The target is ribosomal RNA large subunit methyltransferase H from Bacteroidota, or possibly one domain of it. Its binding site combines helices and loops, with greasy side chains lying beside charged groups and exposed backbone.

Target sequence: MNIRLVCVGKTSAAYLQAGIALYAERLRRYSKFSLVELETPGAWSRLPPGELLRREGELLLKHSPRGEFVYRFDERGQSITSPGLARLIENHGLRGESSLAFLIGGAYGFSEEVKAECPHSLSLSQLTFNHQMVRLIAIEQIYRAFTIIRGEPYHHG

The starting binder is a 90-residue minibinder: NEKEEIREILEKLSKLLSNEEYSTEERFQDIAIIIIYVILDALAEEGNEELAREIKEKMKEAEKYYESGEIEKMNKALLKIINALLEFAR

Here is the predicted structure of the unmutated complex.
Amino acid sequence: MNIRLVCVGKTSAAYLQAGIALYAERLRRYSKFSLVELETPGAWSRLPPGELLRREGELLLKHSPRGEFVYRFDERGQSITSPGLARLIENHGLRGESSLAFLIGGAYGFSEEVKAECPHSLSLSQLTFNHQMVRLIAIEQIYRAFTIIRGEPYHHG
Amino acid sequence: NEKEEIREILEKLSKLLSNEEYSTEERFQDIAIIIIYVILDALAEEGNEELAREIKEKMKEAEKYYESGEIEKMNKALLKIINALLEFAR
């Protein structure tokens, strides 16, 4: 099964880049994994929050192909445990689904259009982290889910 | 910049580890561990390899408490590590 983690903008902090690369390499042992950092025009840094959200939403939806099941990581989404995420991924695989995508929004979250078109949302934590830190948390939690699916030592629970 | 961001993250983790409502949540411990290891790798790249190695050894003890389900001992071990990192980052 293909797993895509789709983000708005490149990861800017070197320590996050390194951590994400480490877990991406580990995750590729279990699945075809892609981190998709959608490139944003530099001019967007000067947009008002509402306009930025709309533009980010259009970009995310343009890169959400049909037939791919999509979840948004959203702090206000449905709370899910690490075993719960493992079960969710495993169930999609058992249904014969070939691709699964996880979306991470920009600094201001998701537009109403994205929420309407991609209504399934998950909360990995009720804690508020900046959107680039969420990338690291998400990729590690997806890796952790695969270790649980395979019964490998990593998760304790 | 990056040093400031790391200090802010460590301060947030310290406060959350001390909060009874969050300090027993399993996912929070996972998040704290990931962030600490990423910070340690950054420290090693900046030339602080000895400090990073020392703290990685202390992380192994915290992980043993996690494996045995001793969450309170794990949180205390993580707090000591975070405080040491905060002291260094000053």

Every structure and binding outcome here is computed, and none is measured. Each step edits the current lead and is compared with it.

Step 1, Y66H, is predicted to bind worse. The binder's Tyr66, in helix 3, rests against the target's His156, and with histidine there the complex has no reliable placement. The smaller, more polar ring may make a poorer partner.

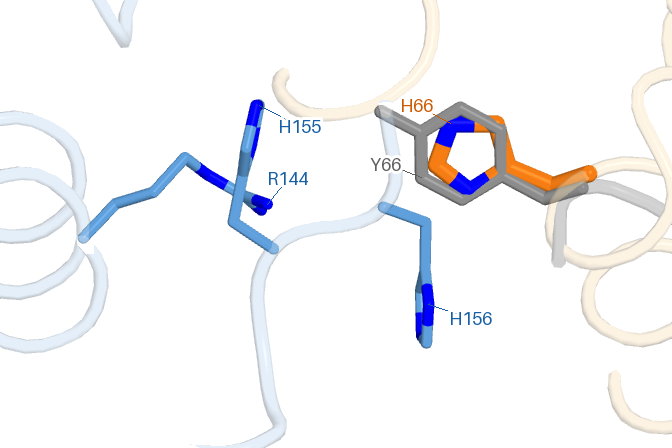
Y66H near the target's Arg144, His155 and His156, with the old side chain gray, the new one orange and target residues blue. Each close-up shows one of several predicted models, with close polar atoms joined by dashes; the discussion ignores those that don't recur across predictions.

With E5D, step 2 is predicted to bind better and becomes the current lead. In the binder's helix 1, Glu5 grazes the target's Ala13 and Tyr15, while the shorter Asp5 grazes only Tyr15. These faint contacts do not explain the gain.

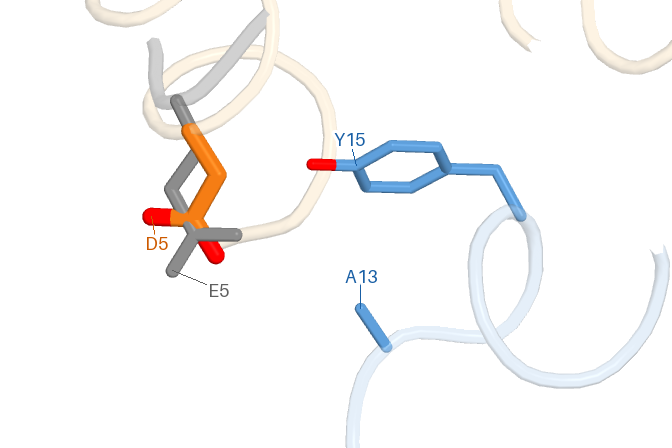
E5D beside the target's Ala13 and Tyr15.

Step 3, E2D+I34T, improves predicted binding, and both edits carry forward. The binder's Asp2 stays against the target's Tyr15 but moves its hydrogen bond from that residue's backbone to Ala14's. In helix 2, Thr34 keeps isoleucine's contact with the target's Glu140 and adds Tyr23, polar neighbors that may suit a small hydroxyl-bearing side chain. The binder's Asp5 also gains a hydrogen bond to Tyr15, and its Ile33 replaces Glu67 against the target's His156. Neither edit can be credited alone.

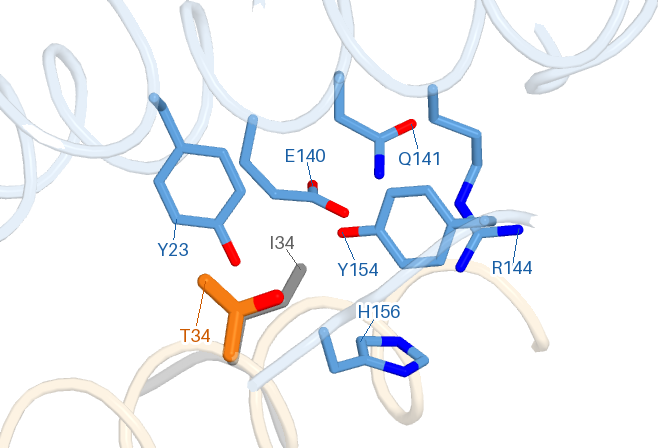
I34T among the target's Tyr23, Glu140, Arg144 and His156.

D5Y+Y22V, in step 4, is predicted to bind far worse. Beforehand, the binder's Asp5 hydrogen-bonds to the target's Tyr15 and its loop residue Tyr22 leans on the target's Leu127. The variant cannot be placed with confidence, and either added bulk at 5 or the lost ring at 22 could be responsible.

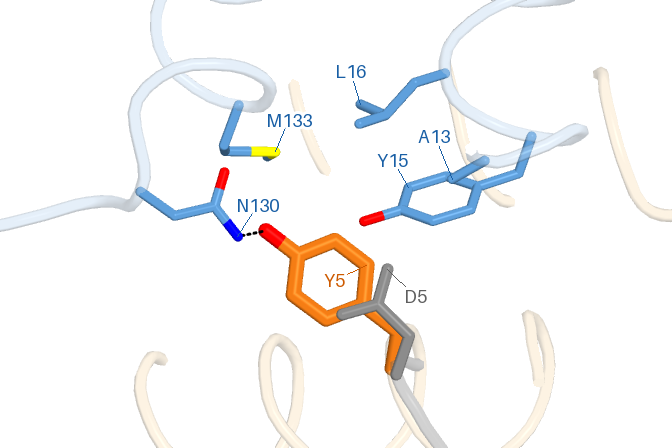
D5Y near the target's Ala13, Tyr15 and Met133.

Step 5 tries T34R+D41F, and predicted binding is much worse. The binder's Thr34 sits against the target's Tyr23 and Glu140, while its Asp41, also in helix 2, only brushes the target's Leu22. No dependable arrangement emerges. Arginine could in principle pair with Glu140, but it may be too long here, or the new phenylalanine may interfere.

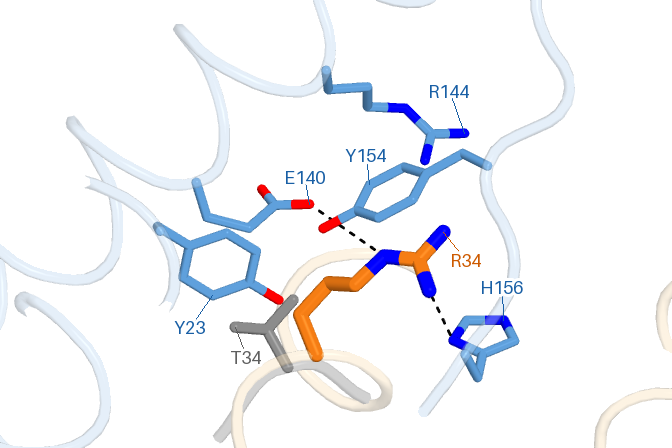
T34R with the target's Tyr23, Glu140 and Arg144.

For R27Q in step 6, the prediction is far worse binding. The binder's loop residue Arg27 hydrogen-bonds to the target's Gln141 and to the backbone of Ile80, Thr81 and Leu124. Glutamine keeps the Ile80 and Leu124 bonds but loses Thr81 and Gln141, and a new bond from the binder's Thr34 to the target's Glu140 does not compensate. Arginine's reach and spread of hydrogen-bond donors probably suit this site.

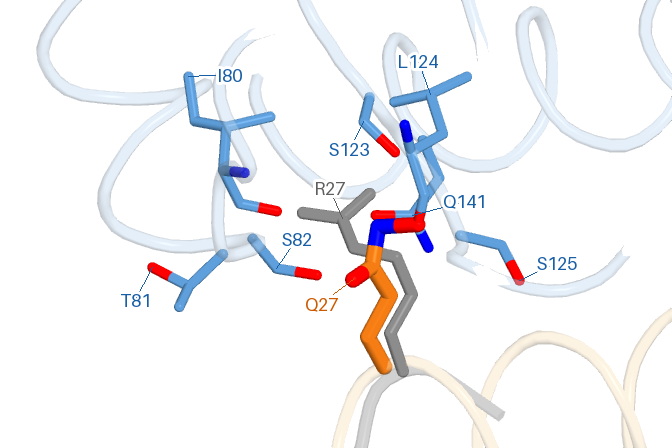
R27Q beside the target's Ile80, Thr81, Leu124 and Gln141.

Step 7, L16I+A42F, is predicted to bind far better and takes over as the current lead. Ile16, in the binder's helix 1, meets the target's Leu127 as leucine does. In helix 2, Ala42 hardly reaches the target's Tyr15, whereas Phe42 lies against both Ala14 and Tyr15. The binder's Ile39 also gains Tyr15, while its Ile9 trades Tyr15 for the target's Phe129. Fuller hydrophobic cover around Tyr15 is a plausible cause, though the edits are not tested separately.

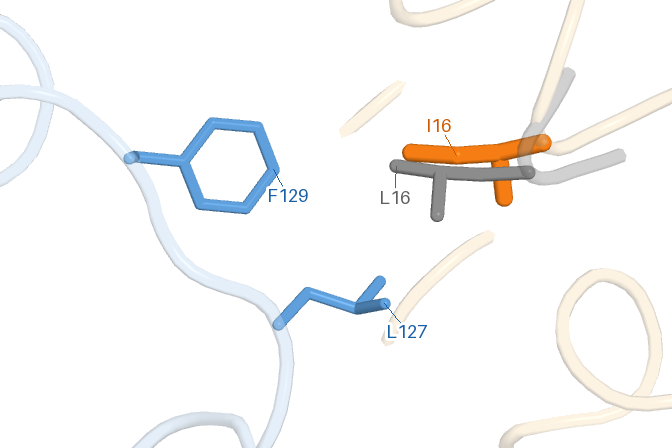
L16I next to the target's Leu127 and Phe129.

V38A, step 8, brings a large drop in predicted binding. Val38, in the binder's helix 2, nestles among the target's Tyr15, Gly19 and Leu136, and alanine retains only Tyr15. The binder shifts, losing its Asp2 hydrogen bond to the target's Ala14 while its Glu26 forms a salt bridge with the target's Arg144. In this lead, valine's branches seem to help seat the helix.

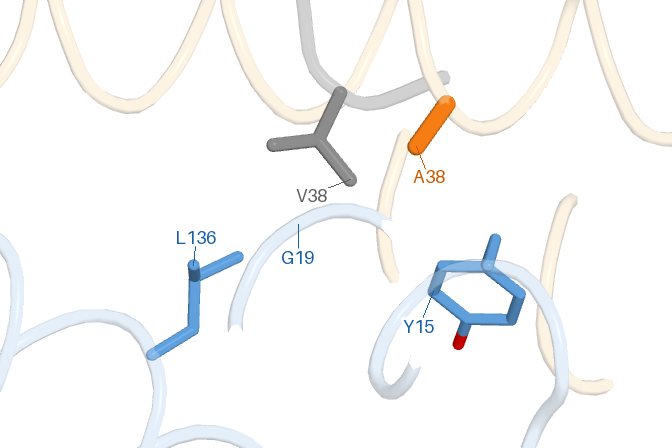
V38A facing the target's Tyr15, Gly19 and Leu136.

In step 9, I39Y+D41N is predicted to bind much worse. The binder's Ile39 presses on the target's Tyr15 and its Asp41 skims the target's Leu22, but the variant's position is uncertain. Tyrosine may crowd Tyr15, although the lost charge at 41 could also matter.

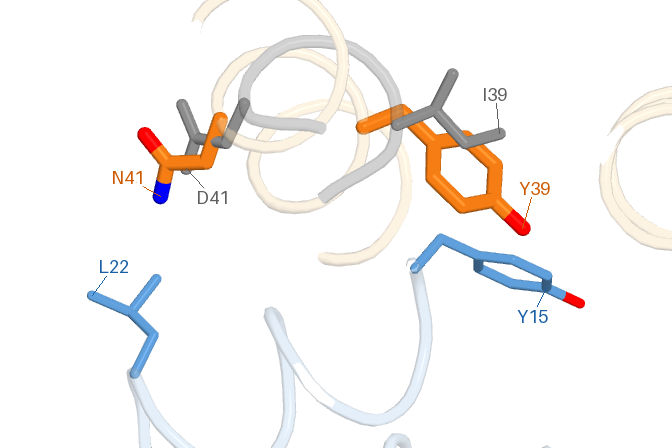
I39Y+D41N near the target's Tyr15 and Leu22.

Step 10 makes D5W+Y22M, which is also predicted to bind far worse. It replaces the binder side chains that hydrogen-bond to the target's Tyr15 and cover its Leu127, and yields no trustworthy placement. As in step 4, a large ring at 5 comes with the loss of Tyr22, so the causes stay entangled.

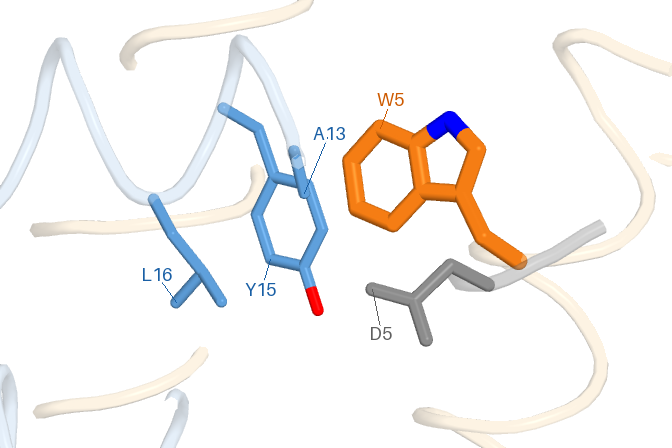
D5W near the target's Ala13, Tyr15 and Leu16, with the variant laid onto the earlier design's pose.

Under I35S+Y37L, step 11, predicted binding falls sharply. In the binder's helix 2, Ile35 contacts the target's Met133 and Tyr37 lies along the target's His156 and Gly157. The variant does not settle convincingly. Serine gives up a greasy contact and leucine a flat ring, and either loss might count.

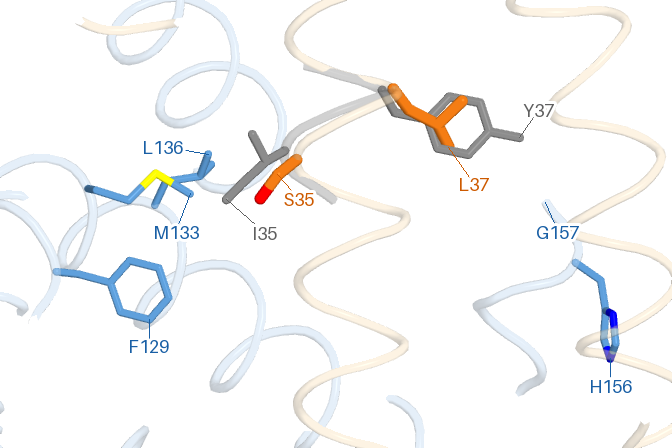
I35S+Y37L with the target's Met133, Leu136, His156 and Gly157.

Step 12, D2V+F42I, is predicted to bind far worse, with no clear docking position. The binder's Asp2 hydrogen-bonds to the target's Ala14 backbone, which valine's side chain cannot do. Isoleucine, for its part, lacks the broad face that the binder's Phe42 offers the target's Ala14 and Tyr15. Either change may contribute.

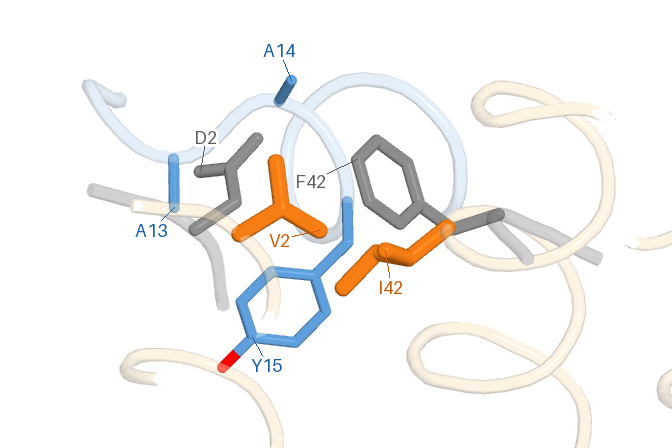
D2V+F42I by the target's Ala13, Ala14 and Tyr15, with the variant laid onto the earlier design's pose.

R27E makes step 13 worse in predicted binding. The binder's Arg27 hydrogen bonds, now including one to the target's Ser82, all disappear, and glutamate only skims the target's Thr81 and Leu124. Like glutamine, it probably lacks the reach and donors needed, though the contacts do not explain why its penalty is smaller.

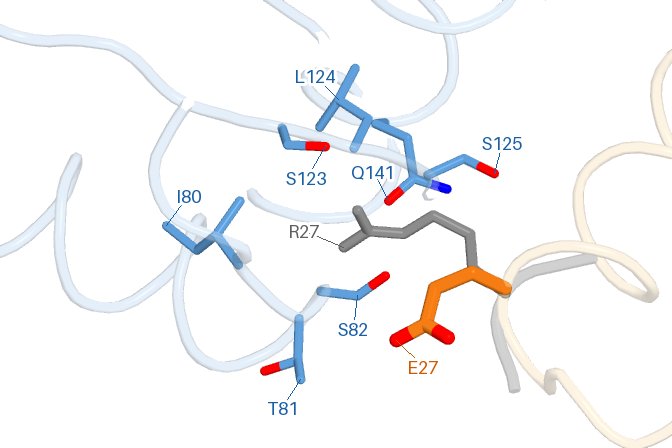
R27E beside the target's Thr81, Ser82, Leu124 and Gln141.

Step 14, I55M, leaves predicted binding essentially unchanged and is not kept. Neither side chain at this position in the binder's helix 3 makes lasting contact with the target.

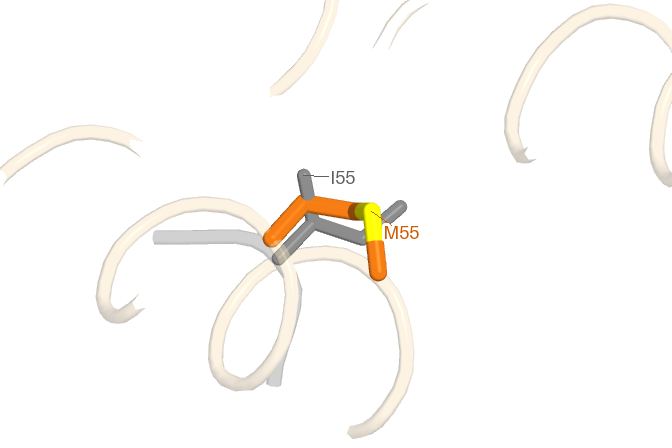
I55M, with no target residue close enough to draw.

I9A+E21K, in step 15, is predicted to bind better and becomes the current lead. In the binder's helix 1, Ile9 contacts the target's Phe129 and Met133, whereas Ala9 just brushes Tyr15 and Met133. The binder's loop position 21 has no regular target contact before or after. Elsewhere, the binder's Phe28 gains Phe129 and its Asp5 gains the target's Ala13, while its Asp2 loses Ala14 and its Ile35 loosens from Met133. Alanine may let the helices resettle, but lysine's charge could also help.

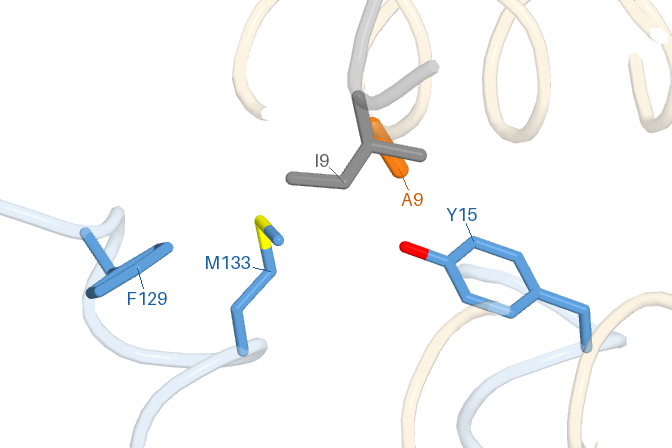
I9A near the target's Tyr15, Phe129 and Met133.

Step 16, E26T+I35N, is predicted to bind worse. In the binder's loop, Thr26 gives up glutamate's light touch on the target's Thr81. Asn35, like isoleucine, only grazes the target around Met133 and Leu136, but it puts an amide in greasy surroundings. The binder also loses hydrogen bonds from Glu25 to the target's Ser125 and from Arg27 to the Thr81 backbone, so a disturbed loop may contribute.

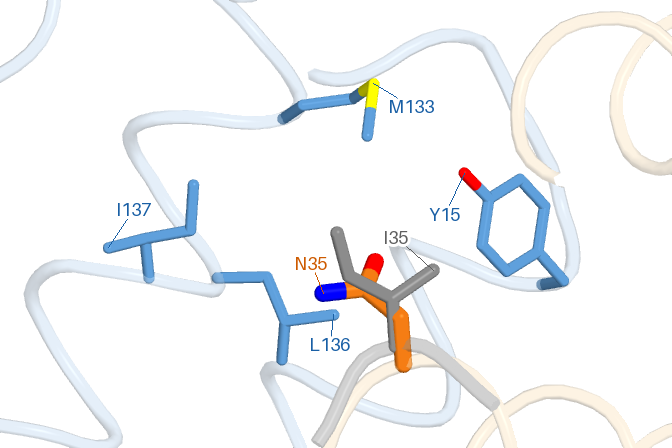
I35N among the target's Tyr15, Met133, Leu136 and Ile137.

With Y37N+V38A, step 17 is predicted to bind about the same and is not adopted. The binder's Asn37 lets go of the target's His156 and Gly157, and its Ala38 only skims the target's Tyr15, Gly19 and Leu136. Meanwhile, the binder's Thr34 reaches Leu136 and its Tyr66 replaces Ile33 against His156, perhaps compensating. Given step 8, the cost of V38A appears to depend on the surrounding sequence.

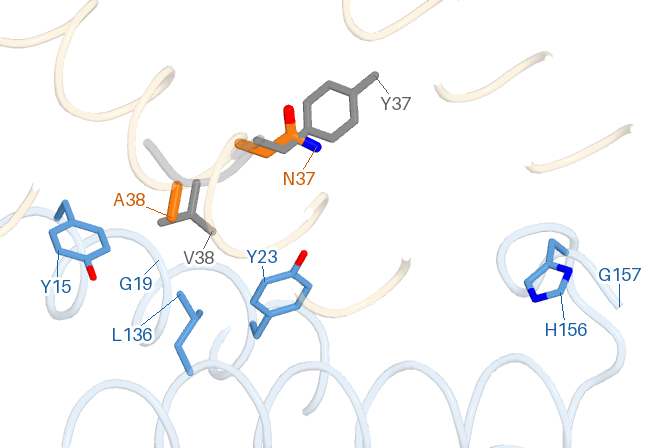
Y37N+V38A with the target's Tyr15, Gly19, Leu136, His156 and Gly157.

The best design comes from step 15 and carries E2D+E5D+I9A+L16I+E21K+I34T+A42F. It is predicted to bind far better than the start, with a confidently modelled interface.

Final sequence: NDKEDIREALEKLSKILSNEKYSTEERFQDIAITIIYVILDFLAEEGNEELAREIKEKMKEAEKYYESGEIEKMNKALLKIINALLEFAR

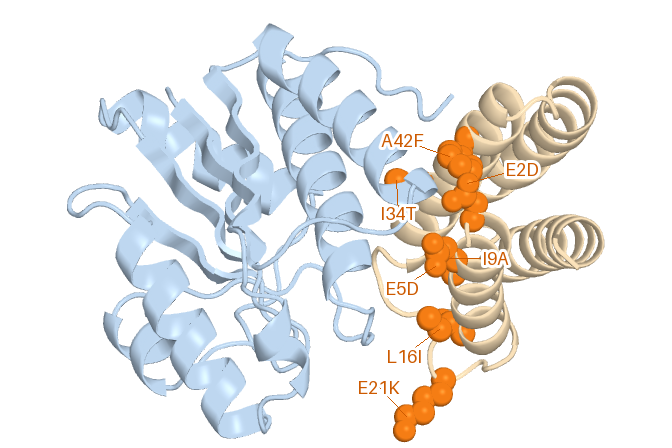
The final complex, with the target pale blue, the binder pale orange and side chains that differ from the start as orange spheres.

Against this target, the predictions favor arginine at binder position 27, bonding to the target's Gln141 and the backbone of Ile80, Thr81 and Leu124. Around the target's Tyr15, they favor a short Asp5 and hydrophobic cover from the binder's Ile6, Val38, Ile39 and Phe42. The binder's Ile16, Tyr22, Phe28 and Ile31 cover the target's Leu127 and Phe129 patch, a small Thr34 meets the target's Tyr23 and Glu140, and Asp30 forms a salt bridge with the target's Arg144. Several of these binder residues are never varied alone, and some not at all.

The predictions argue most directly against glutamine or glutamate at binder position 27 and histidine at 66, and against alanine at 38 in some backgrounds. On weaker evidence from paired edits, they also disfavor large rings at 5, 39 or 41, arginine at 34, polar side chains at 35, and giving up the aromatic rings at 22 or 42.